# Substitutions in a nanobody against BlaI

An acidic glutamate sits in a loop between helical stretches of the transcriptional regulator BlaI from *Arachnia propionica*, where a nanobody is modelled to dock. All structures and outcomes here are computed predictions, with no assay behind them.

Target: MMARGELERQVMVLLWRAGEPLTVADVQGLLIRDRDLAYTTVMTVLDRLAKKGLARRERRGRAWCYEPTDPQSVVLAREMAGLLRDVPAEVRDEALRLLSESLSLPSPTP

Starting nanobody: DVQLVESGGGLVQPGGSLRLSCAASESIFRFGAMAWYRQGPGEQRELVAVIASKGLTGYADSVKGRFTISRDNAKNMVYLLMSNLRPEDTAVYYCNRVYGEPWGQGTQVTVSS

Computed backbone of the complex, before any changes:
């Protein structure tokens, strides 16, 4: 259930950060023309995310709005678990130890 | 009833600051993200900053770190705080719903030494 493509990832980040359901126009505006994205392109991406179960669509007044199905932490944890599913336990445990140490390491020297 | 009134523009030296204001009718303001656009001489209107109802923001790369969009939902106001202004920021600035019409008159910002 991992988002695919850079545009799908960017859209999911917007949906998680918004804290509210967003219309297609809202998402299009928040992406701020890094690319020349048509409304229909953004709508197609949002509908694809909904088909994948990463977003859900709800009617709000006259417009369809989209929001994440799950919090980002849940989706991230699910993706990480998937990466670890088929590795030997000793490899998994060492990888988790190294990750934990990496996250605790001091910032780069200024 | 469709009213978008931009204000706060003016002449400012490079490095200066201005705060633009936008009064919008409740019907425009109620439903979705609001945005600031600008149109320089001979240019097409471009999106500068966006703010969703609950405060998520987006900025064009050319203004990121220098401009701050904000909104006051109780007063139906949108603001653009512009800092460290450069001559290339010279434009007529407009507010609207994202991809909305019609447009207000805008407010002129001129950055010149």
């Amino acid at each position: 259930m991992m988002a695919r493509g850079e545009l799908e990832r960017q859209v999911m980040v917007l949906l998680w950060r918004a804290g509210e359901p967003l219309t297609v126009a809202d998402v299009q505006g928040l992406l701020i023309r890094d690319r020349d994205l048509a409304y229909t392109t953004v709508m197609t991406v949002l509908d694809r995310l909904a088909k994948k179960g990463l977003a859900r669509r709800e009617r709000r007044g006259r417009a369809w709005c989209y929001e994440p199905t799950d919090p980002q932490s849940v989706v991230l944890a699910r993706e990480m678990a998937g990466l670890l599913r088929d590795v030997p336990a000793e490899v998994r445990d060492e990888a988790l130890r190294l990750l934990s140490e990496s996250l605790s390491l001091p910032s780069p020297t200024p | 009833d469709v009213q978008l009134v931009e204000s706060g523009g003016g002449l400012v030296q490079p490095g200066g600051s201005l705060r633009l204001s936008c009064a919008a009718s409740e019907s425009i303001f109620r439903f979705g993200a609001m945005a600031w656009y600008r149109q320089g001489p001979g240019e097409q209107r471009e999106l500068v900053a966006v703010i969703a109802s609950k405060g998520l923001t987006g900025y064009a790369d050319s203004v990121k770190g220098r401009f701050t969009i904000s909104r006051d939902n109780a007063k139906n106001m949108v603001y653009l705080l512009m800092s460290n202004l450069r001559p290339e920021d010279t434009a007529v600035y407009y507010c609207n719903r994202v991809y909305g019409e019609p447009w207000g008159q805008g407010t002129q910002v001129t950055v010149s030494s």

Numbering is sequential along each chain, not by an antibody scheme. Every substitution is in the nanobody, and each mutant is made from, and compared with, the best design so far.

## Gly58Thr

Q: Gly58, in CDR2, grazes target Leu30 and Ile32. What happens to binding with Gly58Thr?

A: Predicted binding gets much weaker, and no reliable pose emerges. A branched side chain may not fit here.

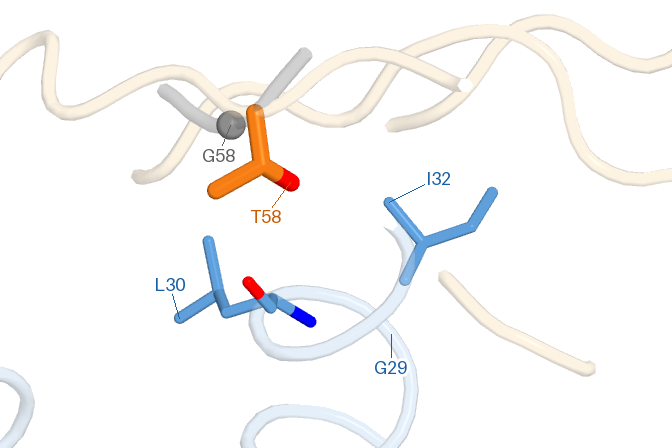
Gly58Thr beside target Gly29, Leu30 and Ile32, with the old side chain gray, the new one orange and target residues blue. Here and below, any dashes link polar atoms that lie close in one sampled model; the text goes by what most predictions agree on, which may be fewer bonds.

## Ala52Ser

Q: Ala52, in CDR2, brushes target Glu20. Does Ala52Ser undermine the best design so far?

A: Yes, severely, in the prediction. The complex becomes uncertain, perhaps because the added hydroxyl finds no partner.

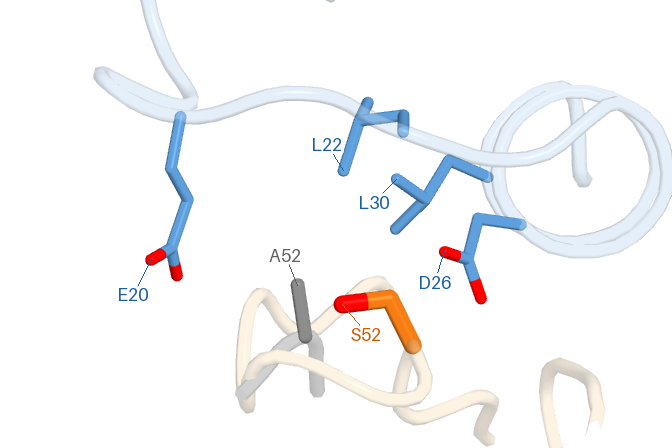
Ala52Ser near target Glu20, Leu22, Asp26 and Leu30.

## Ala52Thr and Leu56Val

Q: Ala52 skims target Glu20, while Leu56, also in CDR2, rests against target Arg17, Ala18 and Leu30. Is Ala52Thr with Leu56Val affinity-enhancing, affinity-reducing or neutral?

A: Strongly affinity-reducing, as modelled, with no dependable pose. Another hydroxyl at 52 or valine's shorter reach could be responsible.

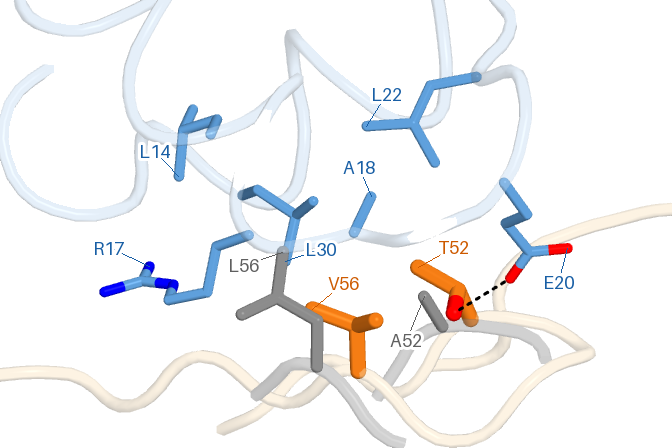
Ala52Thr and Leu56Val near target Arg17, Ala18, Glu20 and Leu30.

## Tyr99Pro

Q: Tyr99, in CDR3, lies against target Gln28. How does Tyr99Pro affect affinity?

A: Predicted affinity falls sharply, and docking becomes unreliable. Proline lacks a backbone NH and may distort the loop here.

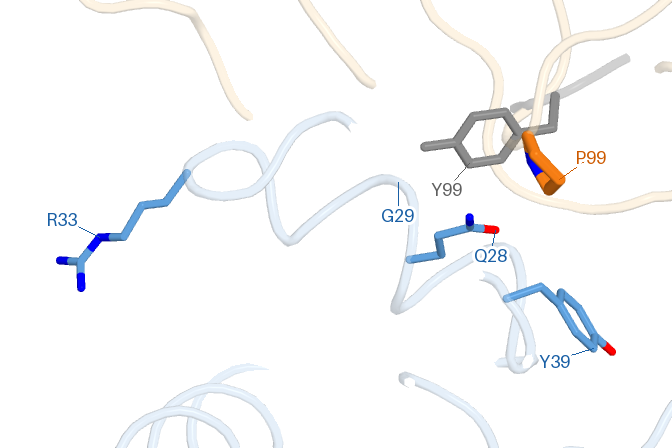
Tyr99Pro near target Gln28 and Gly29.

## Val98Pro

Q: Val98, in CDR3, leans on target Ala25. What happens to binding with Val98Pro?

A: Predicted binding improves, and Pro98 is kept. It only grazes target Ala25, Asp26 and Gly29, so the benefit may come from stiffening the loop in a suitable shape.

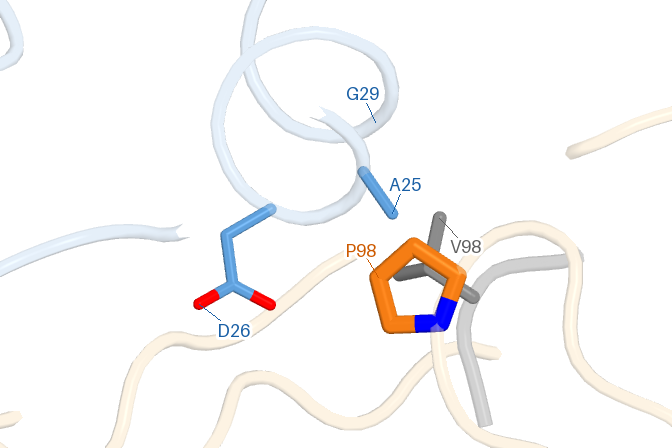
Val98Pro beside target Ala25, Asp26 and Gly29.

## Lys54Arg

Q: Lys54, in CDR2, hydrogen-bonds to target Gly19's backbone, lies along target Glu20 and bonds to it through its own backbone. Does Lys54Arg undermine this design?

A: Yes, predicted binding suffers greatly, and no trustworthy pose remains. The charge is conserved, and the contacts offer no clear explanation.

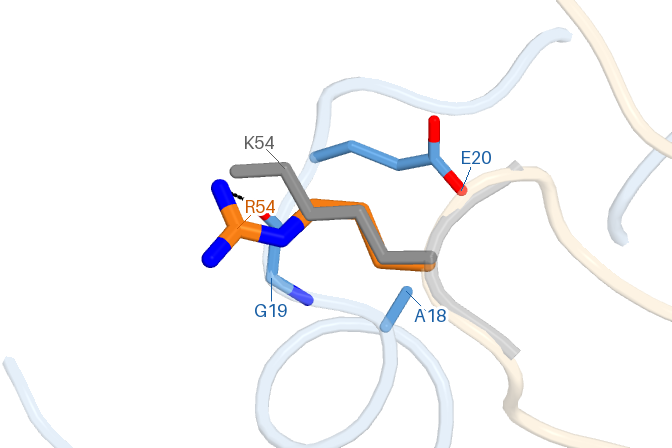
Lys54Arg beside target Ala18, Gly19 and Glu20.

## Arg97Gln

Q: Arg97, in CDR3, has no lasting target contact. Is Arg97Gln affinity-enhancing, affinity-reducing or neutral?

A: Affinity-reducing, by prediction. Glutamine makes no lasting contact either. Arginine may support the loop or attract the acidic site from a distance.

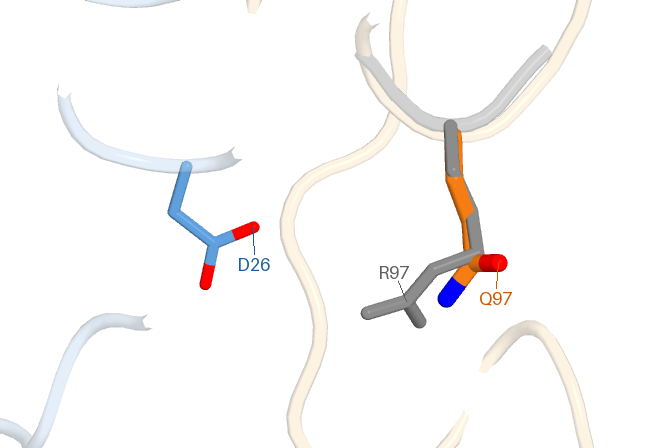
Arg97Gln with target Asp26.

## Ala33Leu and Gly58His

Q: Ala33, in CDR1, sits against target Asp26 and bonds to it through its backbone, while Gly58 grazes target Leu30 and Ile32. How does Ala33Leu with Gly58His affect affinity?

A: Predicted affinity drops steeply, with no convincing pose. Both add bulk close to the target, so either could cause crowding.

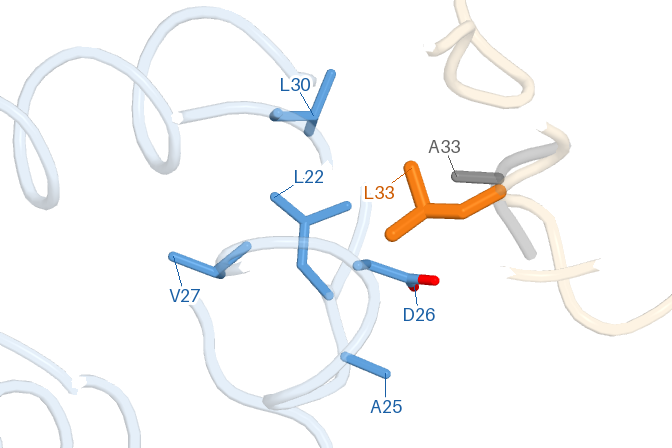
Ala33Leu, laid onto the earlier design's pose, near target Leu22, Ala25 and Asp26.

## Ser53Arg

Q: Ser53, in CDR2, hydrogen-bonds to target Glu20 through both backbone and side chain. What happens to binding with Ser53Arg?

A: Predicted binding improves, and Arg53 carries forward. It keeps the backbone bond and forms a salt bridge with Glu20, which apparently outweighs the nearby positive charge of target Arg60.

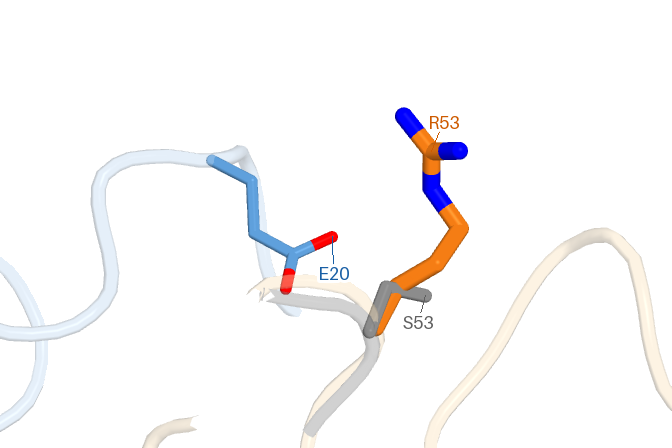
Ser53Arg beside target Glu20.

## Arg97Tyr

Q: Arg97 still lacks a steady partner on the target. Does Arg97Tyr undermine the design?

A: Yes, heavily, as computed. The nanobody docks differently, with Tyr97 against target Arg78. Together with Arg97Gln, this suggests that arginine supports the original pose indirectly.

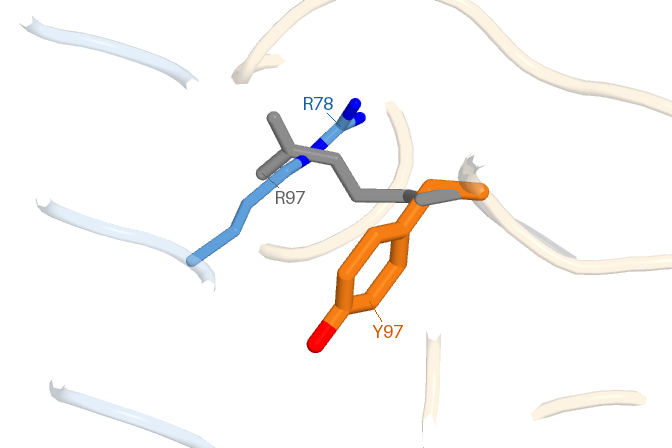
Arg97Tyr beside target Arg78, with the old binder laid onto the new pose.

## Tyr99Asn

Q: Tyr99 rests on target Gln28. Is Tyr99Asn affinity-enhancing, affinity-reducing or neutral?

A: Predicted to be neutral, so Tyr99 stays. Asparagine hydrogen-bonds to Gln28, and the nanobody's Pro98 settles against target Ala25. These may offset the lost ring, suggesting that proline's trouble at 99 lies in the backbone.

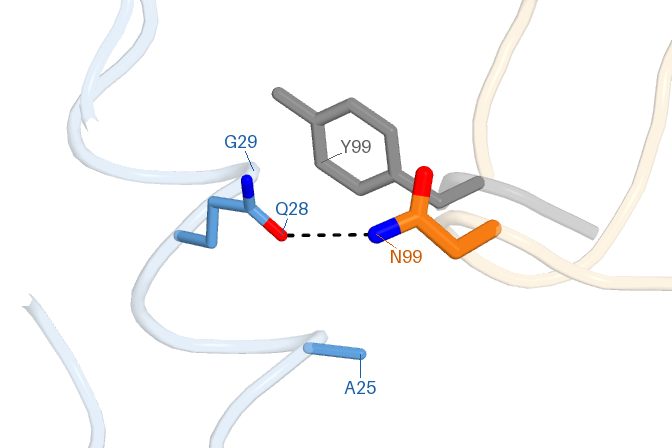
Tyr99Asn near target Ala25, Gln28 and Gly29.

## Leu56Phe

Q: Leu56 now nestles among target Leu14, Arg17, Ala18 and Leu30. How does Leu56Phe affect affinity?

A: Predicted affinity decreases. Phenylalanine keeps those neighbors and adds a backbone hydrogen bond to target Glu20, so the contacts do not explain the loss. A rigid ring may fit less comfortably.

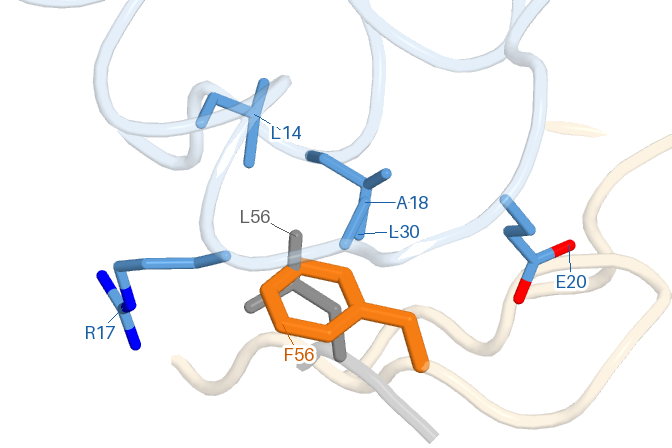
Leu56Phe among target Leu14, Arg17, Ala18, Glu20 and Leu30.

## Val50Thr and Gly58Ala

Q: In CDR2, Val50 covers target Gly29 and Leu30, and Gly58 skims target Leu30 and Ile32. What happens to binding with Val50Thr plus Gly58Ala?

A: Predicted binding improves, and both are kept. Thr50 retains valine's contacts and hydrogen-bonds to Gly29's backbone, while Ala58's methyl fits against Leu30 and Ile32. In CDR3, Pro98 closes on target Gly29, and Tyr99 meets and hydrogen-bonds to target Asp36. Either substitution, or both, may supply the gain.

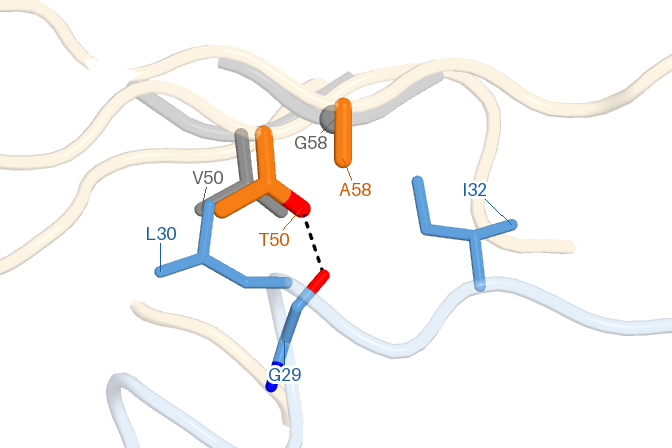
Val50Thr and Gly58Ala beside target Gly29, Leu30 and Ile32.

## Leu56Asn and Tyr59Arg

Q: Leu56 sits among target Leu14, Arg17, Ala18 and Leu30, and Tyr59, in CDR2, brushes target Ile32. Does Leu56Asn with Tyr59Arg undermine the design?

A: Yes, predicted binding is far weaker, with no credible pose. A polar amide probably suits this largely nonpolar patch poorly, though Tyr59Arg could also be responsible.

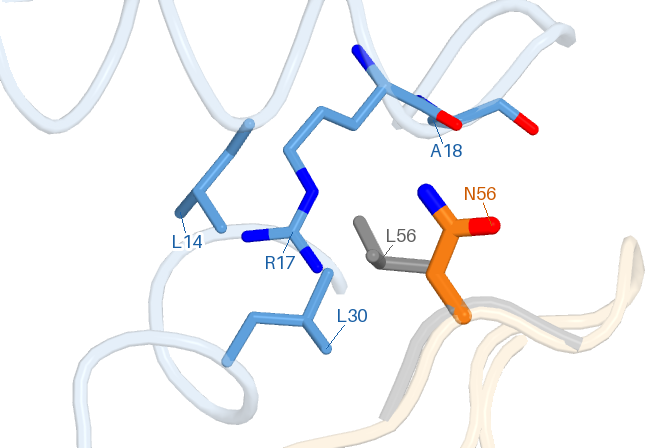
Leu56Asn, laid onto the earlier design's pose, among target Leu14, Arg17, Ala18 and Leu30.

## Lys54Arg in the updated design

Q: Lys54 keeps its side-chain contact and backbone bond with target Glu20, but no longer bonds to target Gly19. Is Lys54Arg now affinity-enhancing, affinity-reducing or neutral?

A: Neutral, as modelled, so Lys54 stays. Arginine makes the same contacts. The contrast with its earlier result suggests that tolerance here depends on the rest of the interface.

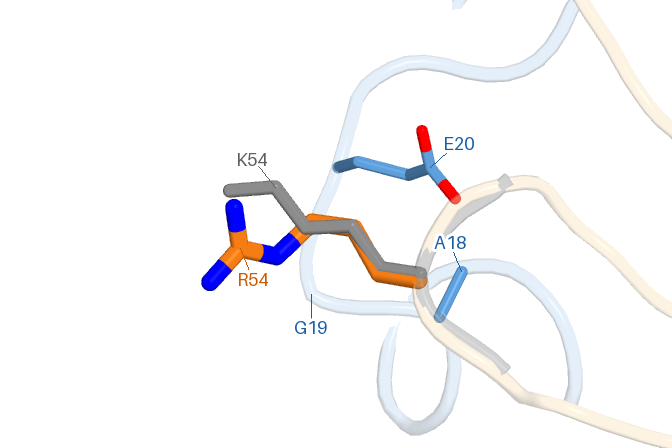
Lys54Arg beside target Ala18, Gly19 and Glu20.

## Phe29Leu

Q: The nanobody's Phe29, in CDR1, makes no steady target contact. How does Phe29Leu affect affinity?

A: Predicted affinity is about the same, and Phe29 is retained. Leucine also stays clear of the target and probably fills a similar hydrophobic role.

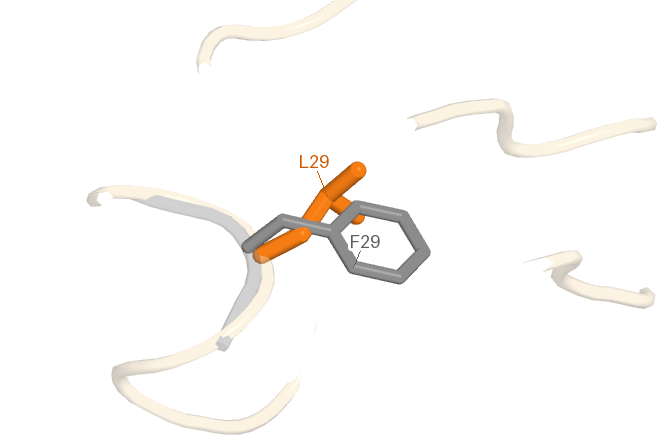
Phe29Leu, with no target residue close enough to be drawn.

## Thr50Leu and Ala58Trp

Q: Thr50 bonds to target Gly29's backbone and touches Gly29 and Leu30, while Ala58 meets target Leu30 and Ile32. What happens to binding with Thr50Leu plus Ala58Trp?

A: Predicted binding gets much weaker, and the pose is unresolved. Leucine removes the bonding hydroxyl and tryptophan probably overfills the space, but their effects cannot be separated.

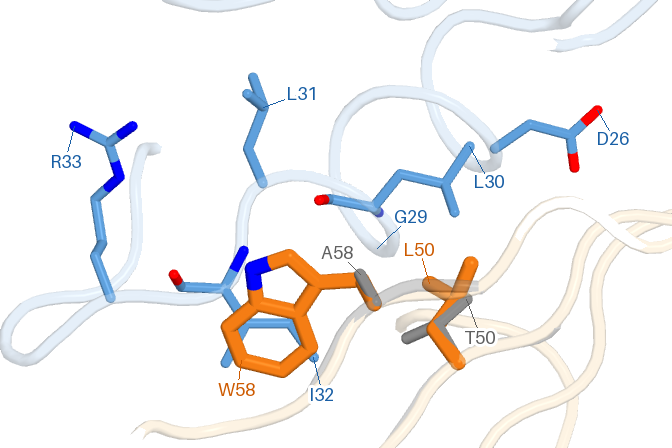
Thr50Leu and Ala58Trp, laid onto the earlier design's pose, near target Gly29, Leu30 and Ile32.

## Ala33Ile

Q: Ala33 lies against target Asp26 and bonds to it through its backbone. Does Ala33Ile undermine the design?

A: Yes, by a wide predicted margin. Isoleucine touches target Leu22 and Asp26 but loses the backbone bond. Thr50 leaves target Leu30, and Lys54 trades its side-chain contact with target Glu20 for a bond to Gly19's backbone. The nanobody's Asp61 also nears target Asp34, a like charge. The extra bulk seems to shift the whole interface.

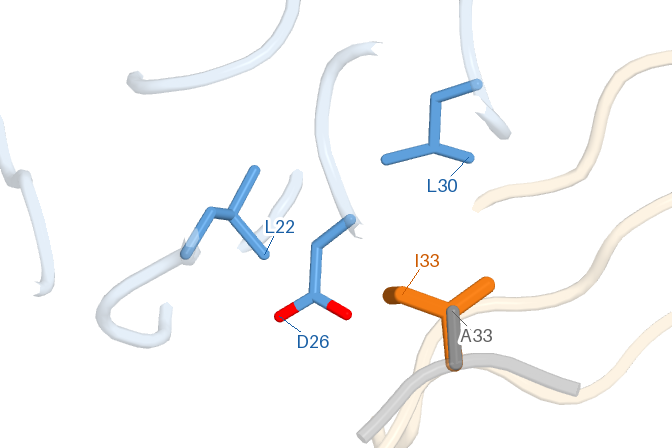
Ala33Ile near target Leu22, Asp26 and Leu30.

## What BlaI wants from a binder

The best design overall combines Val50Thr, Ser53Arg, Gly58Ala and Val98Pro. It is predicted to bind far better than the start, with a confidently modelled interface.

Final nanobody: DVQLVESGGGLVQPGGSLRLSCAASESIFRFGAMAWYRQGPGEQRELVATIARKGLTAYADSVKGRFTISRDNAKNMVYLLMSNLRPEDTAVYYCNRPYGEPWGQGTQVTVSS

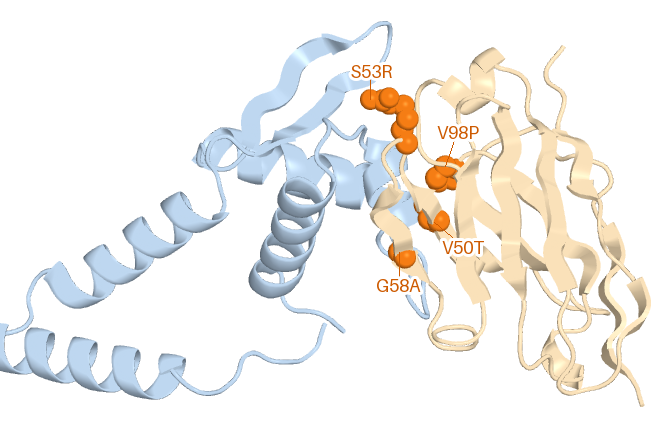
The final complex, with the target pale blue, the binder pale orange and side chains that differ from the start as orange spheres.

Around target Glu20, the predictions favor a salt bridge from Arg53 and backbone hydrogen bonds from Arg53 and Lys54. They favor leucine at 56 for the patch formed by target Leu14, Arg17, Ala18 and Leu30.

Along target Asp26 to Ile32, compact side chains fare best. Ala33 keeps its backbone bond to Asp26, and Thr50 and Ala58, tested only as a pair, offer a hydroxyl to Gly29 and a methyl to Leu30 and Ile32. The nanobody's framework Leu47 also covers target Gly29 and Ile32.

In CDR3, the predictions favor proline at 98, arginine at 97 despite its lack of steady contact, and tyrosine at 99 to reach target Gln28 and Asp36. Asparagine matches tyrosine in the earlier design where it is tested.

The predictions argue against bulk at 33, anything larger than alanine at 58, a hydroxyl at 52, phenylalanine at 56, proline at 99 and replacing Arg97.